Engineer: What is the target?

Analyst: A FecR N-terminal domain-containing protein from Gammaproteobacteria, possibly just one domain of it. The site is a largely helical surface mixing hydrophobic and charged side chains.

Engineer: The target sequence is: MRGTTTTTDMADRDPAWEQAMDWVMREHEQGALDASDQRTLHDWLAAAPAHQKAYQEARRVWLLTGMLPGEGEV

The starting antibody Fv is: VH: DVQLQESGPGLVKPSQSLSLTCSVTGYSISSLHLWSWIRQFPGNKLEWMGYILYDRVMGFNPSLKSRFSITRDTSKNQFFLKLNSVTTEDTATYYCTRVGGVGLSFGFWGQGTSVTVSS VL: DIQLTQTTSSLSASLGDRVTISCRASQDVDDYLNWYQQKPDGTVKLLIYYADNLQSGVPSRFTASGSGRDYSLAISNLEQEDIATYFCQQDGTSFTTFGGGTKLEIK

The predicted pose of the binder on its target:
């Protein structure tokens, strides 16, 4: 259950983190993504392992800071 | 090459307000990262103070909530700490940091600025 | 809040040694435990995140391990530049906390 092994450059991770946070904030604002956005998110998550890791971390950070709905709302 | 630099007065009198500036270069504070203040007391104890994302306070140390604020000015690429009603117990080195990328770890730190609260 | 205890406040070692610094949490932090180096001039950098992941640019002689409540940082082949104070930090909760620090000295 360890987090992401850092095999990527810090510069590469910054864009993935910002994109992940944007998805998480959109999910929060809308309560749930529509079907088109769900497909776009799914494709983005599948495009790189770094995207999946960034999204998992962004969701955790958002939850810890009290800004995310519970996991059942994703 | 993200760089953070703290600035502000080194001496503040008790009951006054402490105001510090973090100047950021090499990265935009309008980004979707959390920005934070941490202070280190004499004796080395580190204390997290709060997070900001955009203009939202994302969390803060409960012991500071009535005295602490964190704000930003995107036109200058700066964010700020204000701590009201200071006492000698607020004497510390203050660091600004960027959070994110790997959880709530503090990946980038300023050099630190020493603040003494004394009559 | 979660308290982090670094029971050794000061550690004395020789160049070339292997040293280990311990951090114990008051409750399980689920590997959300990070390590920092503070040089004598006050500069701080992240060394290790999520229990055992080495931050980019940190020498491989730094390693870390642990789980649950018990974590450690190890420095192999100790060098002069490793003289610093080392802090653990937990980010398993929104109220992040730091250990009291362990100062590494040369004897």
């Amino acid at each position: 259950m360890r987090g992401t092994t850092t095999t990527t450059d810090m510069a590469d991770r910054d864009p993935a983190w910002e994109q992940a946070m944007d998805w998480v904030m959109r999910e929060h604002e809308q309560g749930a993504l529509d079907a088109s956005d769900q497909r776009t998110l799914h494709d983005w998550l599948a495009a790189a392992p770094a995207h999946q890791k960034a999204y998992q971390e962004a969701r955790r950070v958002w939850l810890l800071t009290g800004m995310l709905p519970g996991e059942g709302e994703v | 090459d993200v760089q953070l630099q703290e600035s502000g007065p080194g001496l503040v009198k008790p009951s006054q307000s402490l105001s510090l500036t973090c100047s950021v270069t090499g990265y935009s504070i309008s980004s979707l990262h959390l920005w934070s203040w941490i202070r280190q007391f004499p004796g080395n104890k580190l204390e997290w103070m709060g997070y900001i994302l955009y203009d939202r306070v994302m969390g803060f140390n409960p012991s500071l909530k009535s005295r602490f604020s964190i704000t930003r000015d995107t036109s200058k690429n700066q964010f700020f700490l204000k701590l009201n009603s200071v006492t000698t117990e607020d004497t510390a080195t203050y660091y600004c940091t960027r959070v994110g990328g790997v959880g709530l770890s503090f990946g980038f730190w300023g050099q630190g600025t020493s603040v003494t609260v004394s009559s | 809040d979660i308290q982090l205890t670094q029971t050794t406040s000061s550690l004395s070692a020789s160049l070339g040694d292997r040293v280990t610094i311990s951090c114990r949490a008051s409750q399980d932090v689920d590997d959300y435990l990070n390590w920092y180096q503070q040089k004598p001039d006050g500069t701080v950098k992240l060394l290790i995140y999520y229990a055992d992941n080495l931050q980019s640019g940190v020498p491989s002689r730094f390693t870390a391990s642990g789980s649950g409540r018990d974590y450690s940082l190890a420095i192999s082949n100790l060098e002069q530049e490793d003289i610093a104070t080392y802090f653990c930090q937990q980010d398993g909760t929104s109220f992040t906390t730091f250990g009291g620090g362990t100062k590494l000295e040369i004897k």

Analyst: Numbering is sequential along each chain, not by an antibody scheme. Binder residues carry VH or VL, and bare ones belong to the target. Every structure and binding change here is computed, not measured.

At the start, VH CDR-H1 lies against W17, E18, M21 and D22, while CDR-H3 reaches R13, D14, E57, V61 and L64. VL D91 forms a salt bridge with R60.

Engineer: VH G101R with VL G92N: keep or toss, binding-wise?

Analyst: Toss; predicted binding worsens. In CDR-H3, VH G101 hydrogen-bonds to R13 through its backbone. Arginine instead forms salt bridges with D14 and E57 and lies against W17 and E57. VL 92, in CDR-L3, only grazes R60 and L64 either way. The pose shifts, costing the VL D91 salt bridge and packing on V61 and L64, which may outweigh the new charge pairs.

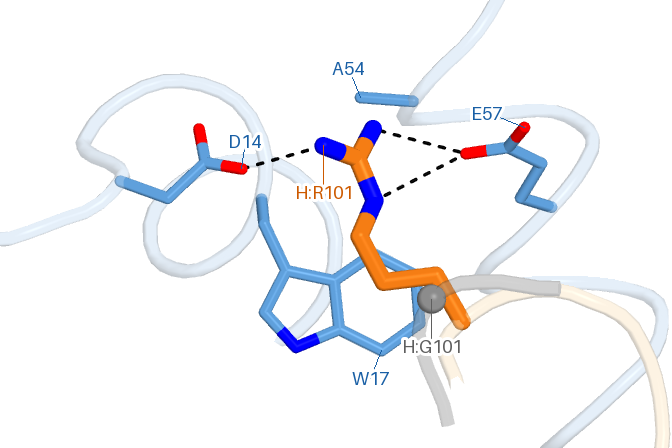
VH G101R near D14, W17 and E57, with the old binder laid onto the new pose, the old side chain gray, the new one orange and target residues blue. Dashes in these pictures mark polar contacts in a single prediction; the text goes by what most predictions agree on, which may be fewer bonds.

Engineer: Does the VH M58L variant bind less well than the working design?

Analyst: No, just as well in the prediction. Methionine and leucine both rest on T65 from CDR-H2, so either hydrophobic side chain seems adequate. Ties leave the working design unchanged.

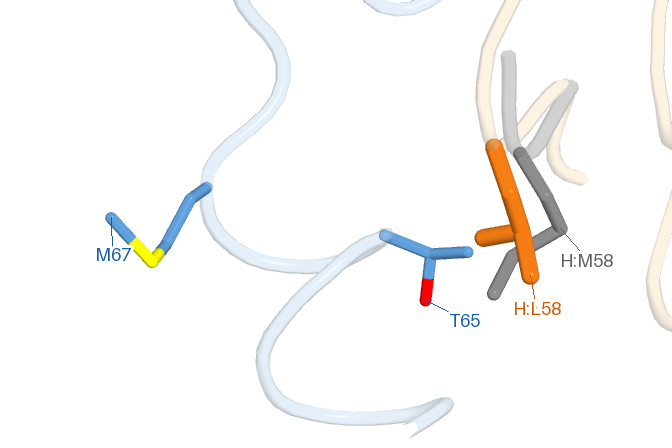
VH M58L with T65 and M67.

Engineer: What is the expected affinity change for VH L32I with VL Y49R?

Analyst: None to speak of. In CDR-H1, isoleucine keeps leucine's packing on E18 and M21, trades D22 for M25, and loses the backbone hydrogen bond to W17. In the framework, VL 49 gives up a faint touch on T5. The pose shifts and the VH G101 backbone bonds to W17, perhaps compensating.

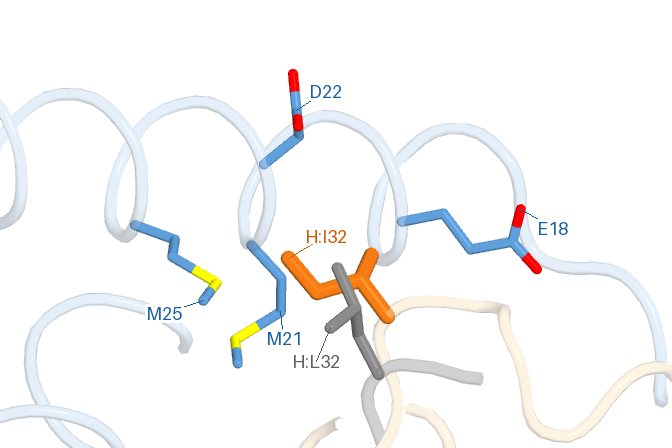
VH L32I with E18, M21, D22 and M25.

Engineer: I only have budget for variants that improve binding. Does VH L32V with VH G103K qualify?

Analyst: It doesn't; predicted binding falls sharply. The shorter valine keeps E18 and M21 but loses D22 and the bond to W17. In CDR-H3, lysine replaces glycine's backbone hydrogen bond to E57 with a salt bridge. The VH Y27 bond to E18 and the VL D91 salt bridge also go. Either swap could be responsible.

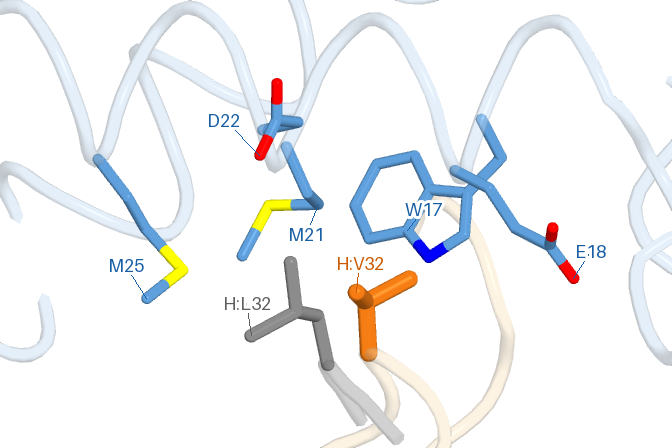
VH L32V with W17, E18, M21, D22 and M25.

Engineer: VH Y54S with VH R98A: keep or toss?

Analyst: Either; modelled binding is unaffected. Serine in CDR-H2 hardly reaches M25, where tyrosine packs, and alanine in CDR-H3 removes the salt bridge with D14. VH L53 picks up M21, so the losses may be offset or simply minor.

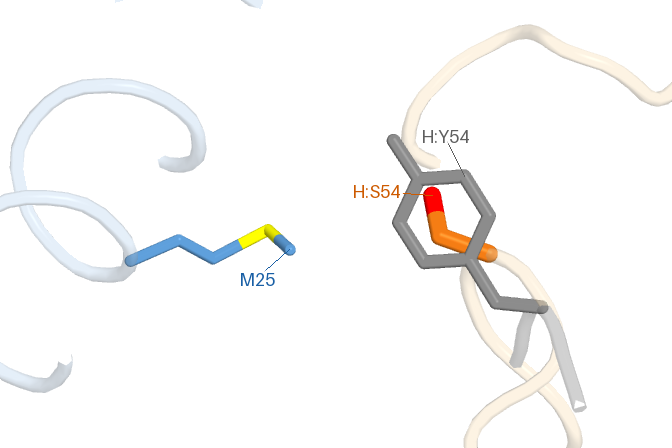
VH Y54S with M25.

Engineer: Does VL D52E bind less well than the working design?

Analyst: No, it is predicted to bind just as well. Neither acid makes a lasting target contact from this CDR-L2 position.

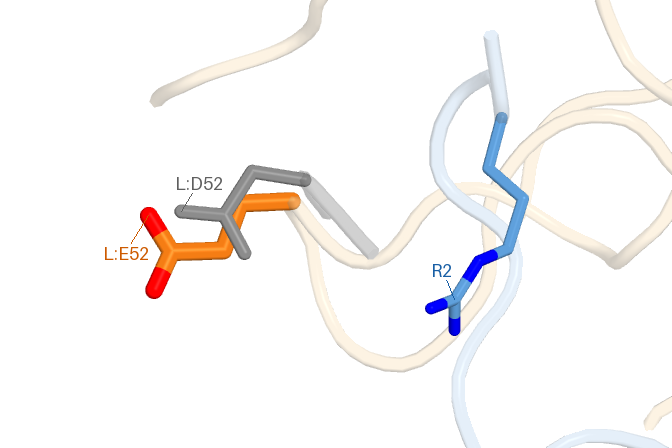
VL D52E with R2.

Engineer: What is the expected affinity change for VL D52Y?

Analyst: An increase. Where aspartate has no steady contact, tyrosine hydrogen-bonds to R2, packs against R2 and G3, and pairs backbones with T5. Its broad ring probably gives the target's N-terminal tail a surface that neither acid offers. VH H33 also gains a bond to D14 and VL Q55 meets M10, though VL S94 leaves L64. This becomes the working design.

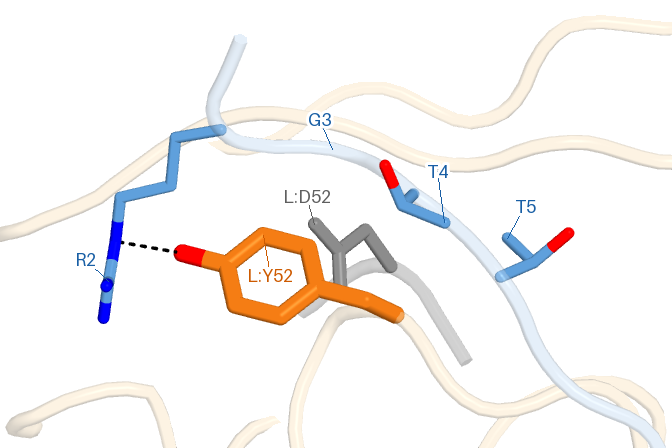
VL D52Y with R2, G3, T4 and T5.

Engineer: On my budget, does VL N53I qualify?

Analyst: It doesn't; computed binding is flat. This CDR-L2 asparagine only brushes T5 and T6, and isoleucine holds no steady contact, so little appears to be at stake.

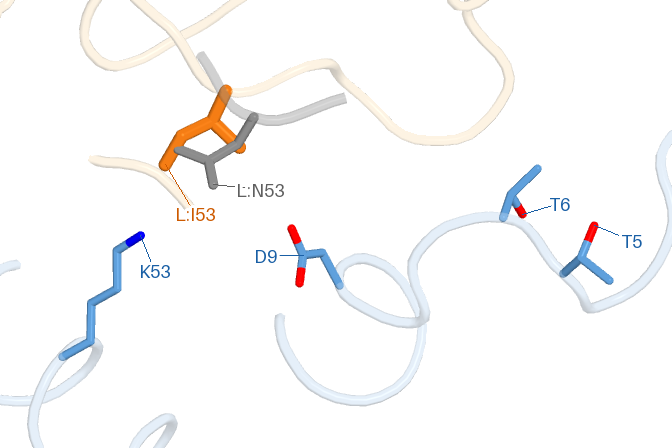
VL N53I with T5, T6, D9 and K53.

Engineer: VH H33F with VH V102F: keep or toss?

Analyst: Keep; predicted binding improves. In CDR-H1, phenylalanine gives up histidine's hydrogen bond to D14 but still packs on D14, W17 and E18. In CDR-H3, VH 102 moves from R13 to E57. The VH L32 backbone also gains a bond to E18. Aromatic rings can cover both tryptophan and the carbon stems of acidic side chains, which may explain the gain, though the credit is shared. Both swaps enter the working design.

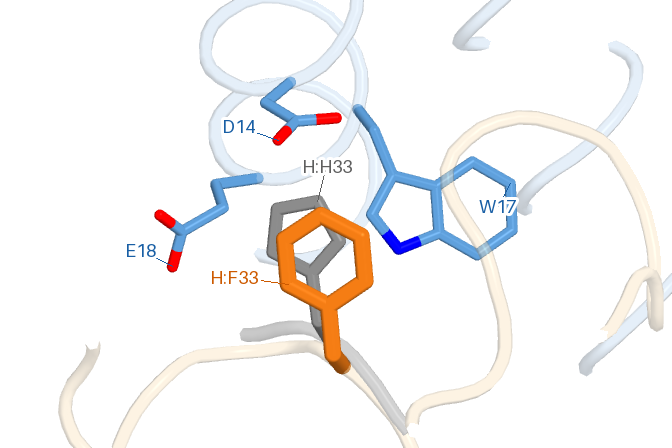
VH H33F with D14, W17 and E18.

Engineer: Does VH G100W with VH G101Y bind less well than the working design?

Analyst: Yes, less well by prediction. Both CDR-H3 glycines skim R13 and W17. Tyrosine packs on both, while tryptophan merely grazes R13. Meanwhile VL Y32 loses its hydrogen bonds to E57 and R60. Both variants that enlarge VH G101 disturb contacts with R60, suggesting this loop needs to stay compact there, although each includes a second swap.

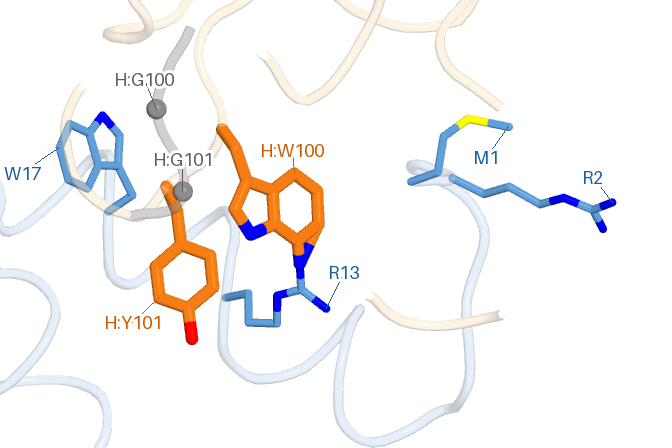
VH G100W and VH G101Y near R13 and W17, with the old binder laid onto the new pose.

Engineer: What is the expected affinity change for VH L34R with VH L104A?

Analyst: A large decrease. Beforehand, VH L34 in CDR-H1 lightly touches M21, and VH L104 in CDR-H3 packs on V61. The variant has no reliable predicted arrangement, so its contacts are unknown. Placing a charge beside a hydrophobic patch while shrinking a leucine that covers it is a plausible cause.

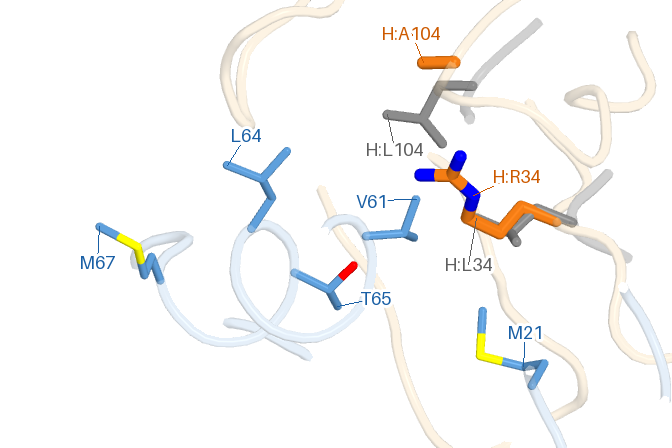
VH L104A and VH L34R with M21, V61, L64 and T65.

Engineer: Does VH F33Y with VH F102V earn a place in the budget?

Analyst: It doesn't; modelled binding goes down. Tyrosine keeps the packing on W17 and E18 and hydrogen-bonds to the D14 backbone, while valine nearly loses phenylalanine's contact with E57. The pose shifts, bringing VH D1 near the like-charged D12 and breaking the VH L32 bond to E18 and the VH R98 salt bridge. This fits a preference for the phenylalanine pair without showing which matters more.

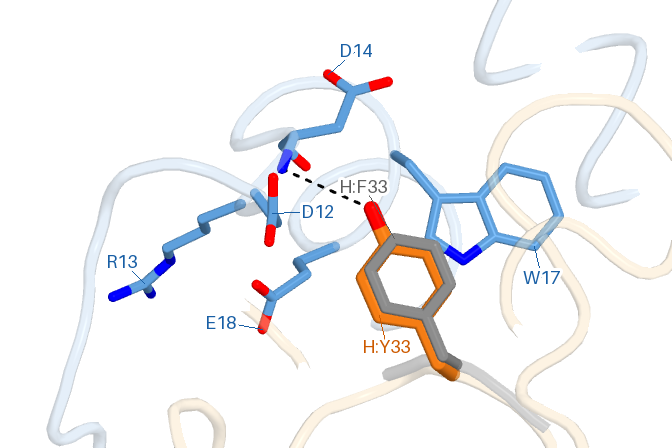
VH F33Y near D12, D14, W17 and E18, with the old binder laid onto the new pose.

Engineer: VL L54V: keep or toss?

Analyst: Either; predicted binding holds steady. This CDR-L2 leucine packs on T5 and T7 and pairs backbones with T6, whereas valine only skims the threonines. The contacts don't explain why that loss costs nothing apparent.

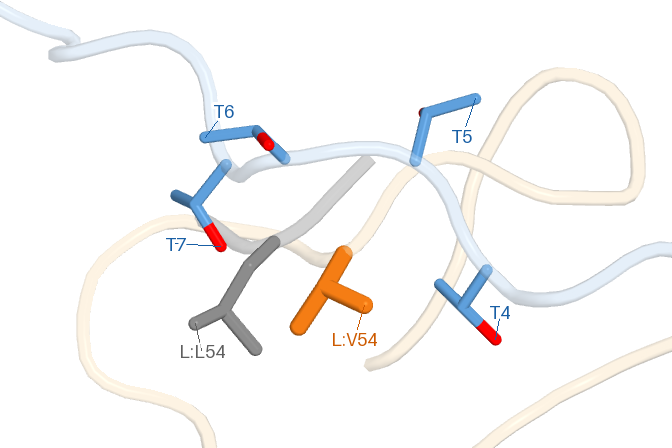
VL L54V with T4, T5, T6 and T7.

Engineer: Does VH G103V bind less well than the working design?

Analyst: Yes, far less well in the model. Glycine's backbone hydrogen bond to E57 disappears, and valine makes only glancing contact with E57 and R60. VL Q55 also loses a bond to R13. This swap stands alone, and the earlier lysine removes the same backbone bond. Glycine's small size or backbone freedom probably lets CDR-H3 sit close to the helix.

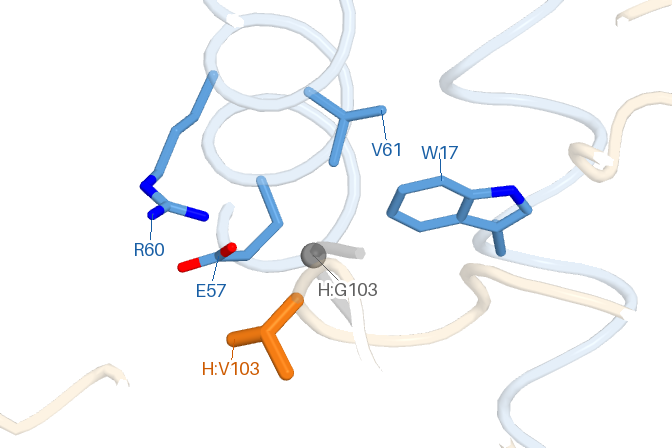
VH G103V with W17, E57, R60 and V61.

Engineer: What is the expected affinity change for VH D55N with VL F95L?

Analyst: An increase. Neither original residue has a steady contact. In CDR-H2, asparagine now pairs backbones with V74, while leucine in CDR-L3 just reaches L68. More of the target's C-terminal tail settles in: VH V57 bonds to the G72 backbone, VH F60 packs on G70 and VH P62 on P69, although VH Y54 leaves M25. Removing a negative charge may help accommodate a tail carrying E71 and E73, but neither swap is isolated. Both join the working design.

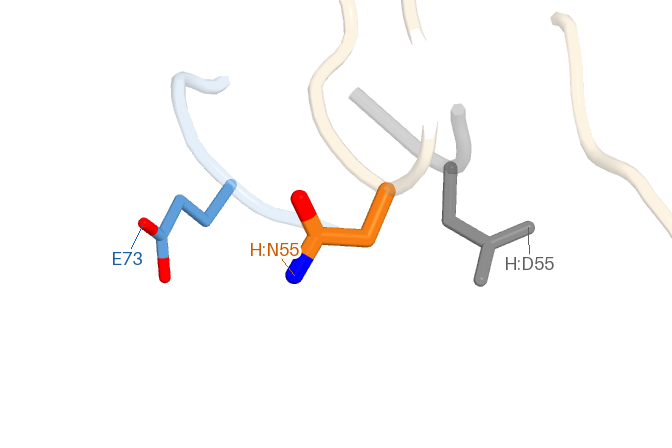
VH D55N with E73.

Engineer: Does VH F60L with VL L95I qualify for the budget?

Analyst: It doesn't; predicted binding is flat. In CDR-H2, leucine retains the backbone bond to P69 and the packing on G70, losing only the packing on P69. VL 95 grazes L68 either way, and VL D31 gains a salt bridge with R2. The ring seems dispensable in this combination.

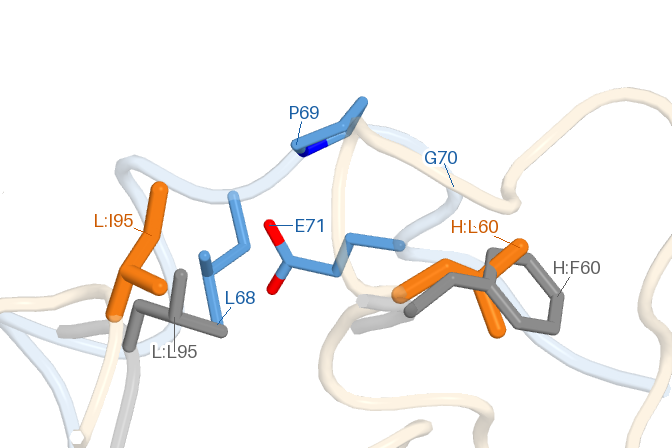
VH F60L and VL L95I with L68, P69, G70 and E71.

Engineer: VL A51T: keep or toss?

Analyst: Either; computed binding is unaffected. Neither residue has a lasting target contact from this spot in CDR-L2.

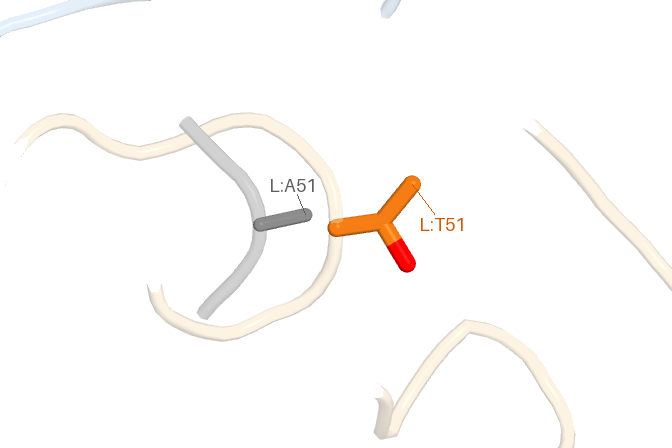
VL A51T, with no target residue close enough to draw.

Engineer: Does VH L53F with VH F60Y bind less well than the working design?

Analyst: No, about as well by prediction. In CDR-H2, phenylalanine at VH 53 extends leucine's contact with M21 to M25 and W62. Tyrosine at VH 60 preserves the contacts with P69 and G70. The contacts don't reveal why the wider coverage brings no gain.

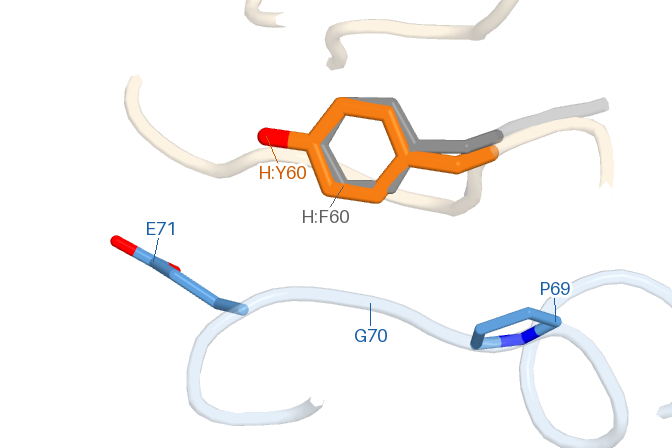
VH F60Y with P69, G70 and E71.

Engineer: Which design comes out best overall?

Analyst: The one carrying VH H33F, VH D55N, VH V102F, VL D52Y and VL F95L. It is predicted to bind far better than the start, with a confidently modelled interface.

Its sequence is: VH: DVQLQESGPGLVKPSQSLSLTCSVTGYSISSLFLWSWIRQFPGNKLEWMGYILYNRVMGFNPSLKSRFSITRDTSKNQFFLKLNSVTTEDTATYYCTRVGGFGLSFGFWGQGTSVTVSS VL: DIQLTQTTSSLSASLGDRVTISCRASQDVDDYLNWYQQKPDGTVKLLIYYAYNLQSGVPSRFTASGSGRDYSLAISNLEQEDIATYFCQQDGTSLTTFGGGTKLEIK

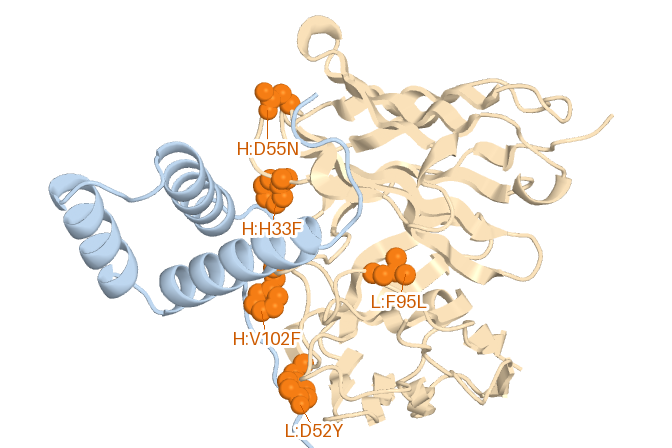
The whole final complex, with the target pale blue, the binder pale orange and side chains that differ from the start as orange spheres.

Engineer: So what does this target want from a binder?

Analyst: The predictions favor hydrophobic cover over the helices, held in place by polar contacts. VH L32 and VH F33 cover the W17, E18 and M21 region, with VH Y27 hydrogen-bonding to E18. VH F102 lies on K53 and E57, and VH L104 on V61 and T65. The clearest requirement is glycine at VH 103, whose backbone bonds to E57. Alongside it, VL Y32 bonds to E57 and R60, and VL D91 supplies an acid for R60.

They also favor engaging both tails. Tyrosine at VL 52 meets the N-terminal one, resting on T4 in the final design. CDR-H2 binds the C-terminal one through the backbones of VH N55, VH V57 and VH F60, with neutral asparagine at VH 55 favored in combination with VL L95. Similar hydrophobic side chains are tolerated at VH 58 and VH 60.

Above all, the predictions argue against replacing VH G103. On the evidence of paired swaps, they also disfavor bulk at VH 100 and VH 101, and a charge at VH 34 combined with a shortened VH 104. A new salt bridge is no assurance of better predicted binding when it comes at the expense of existing backbone bonds and the hold on R60.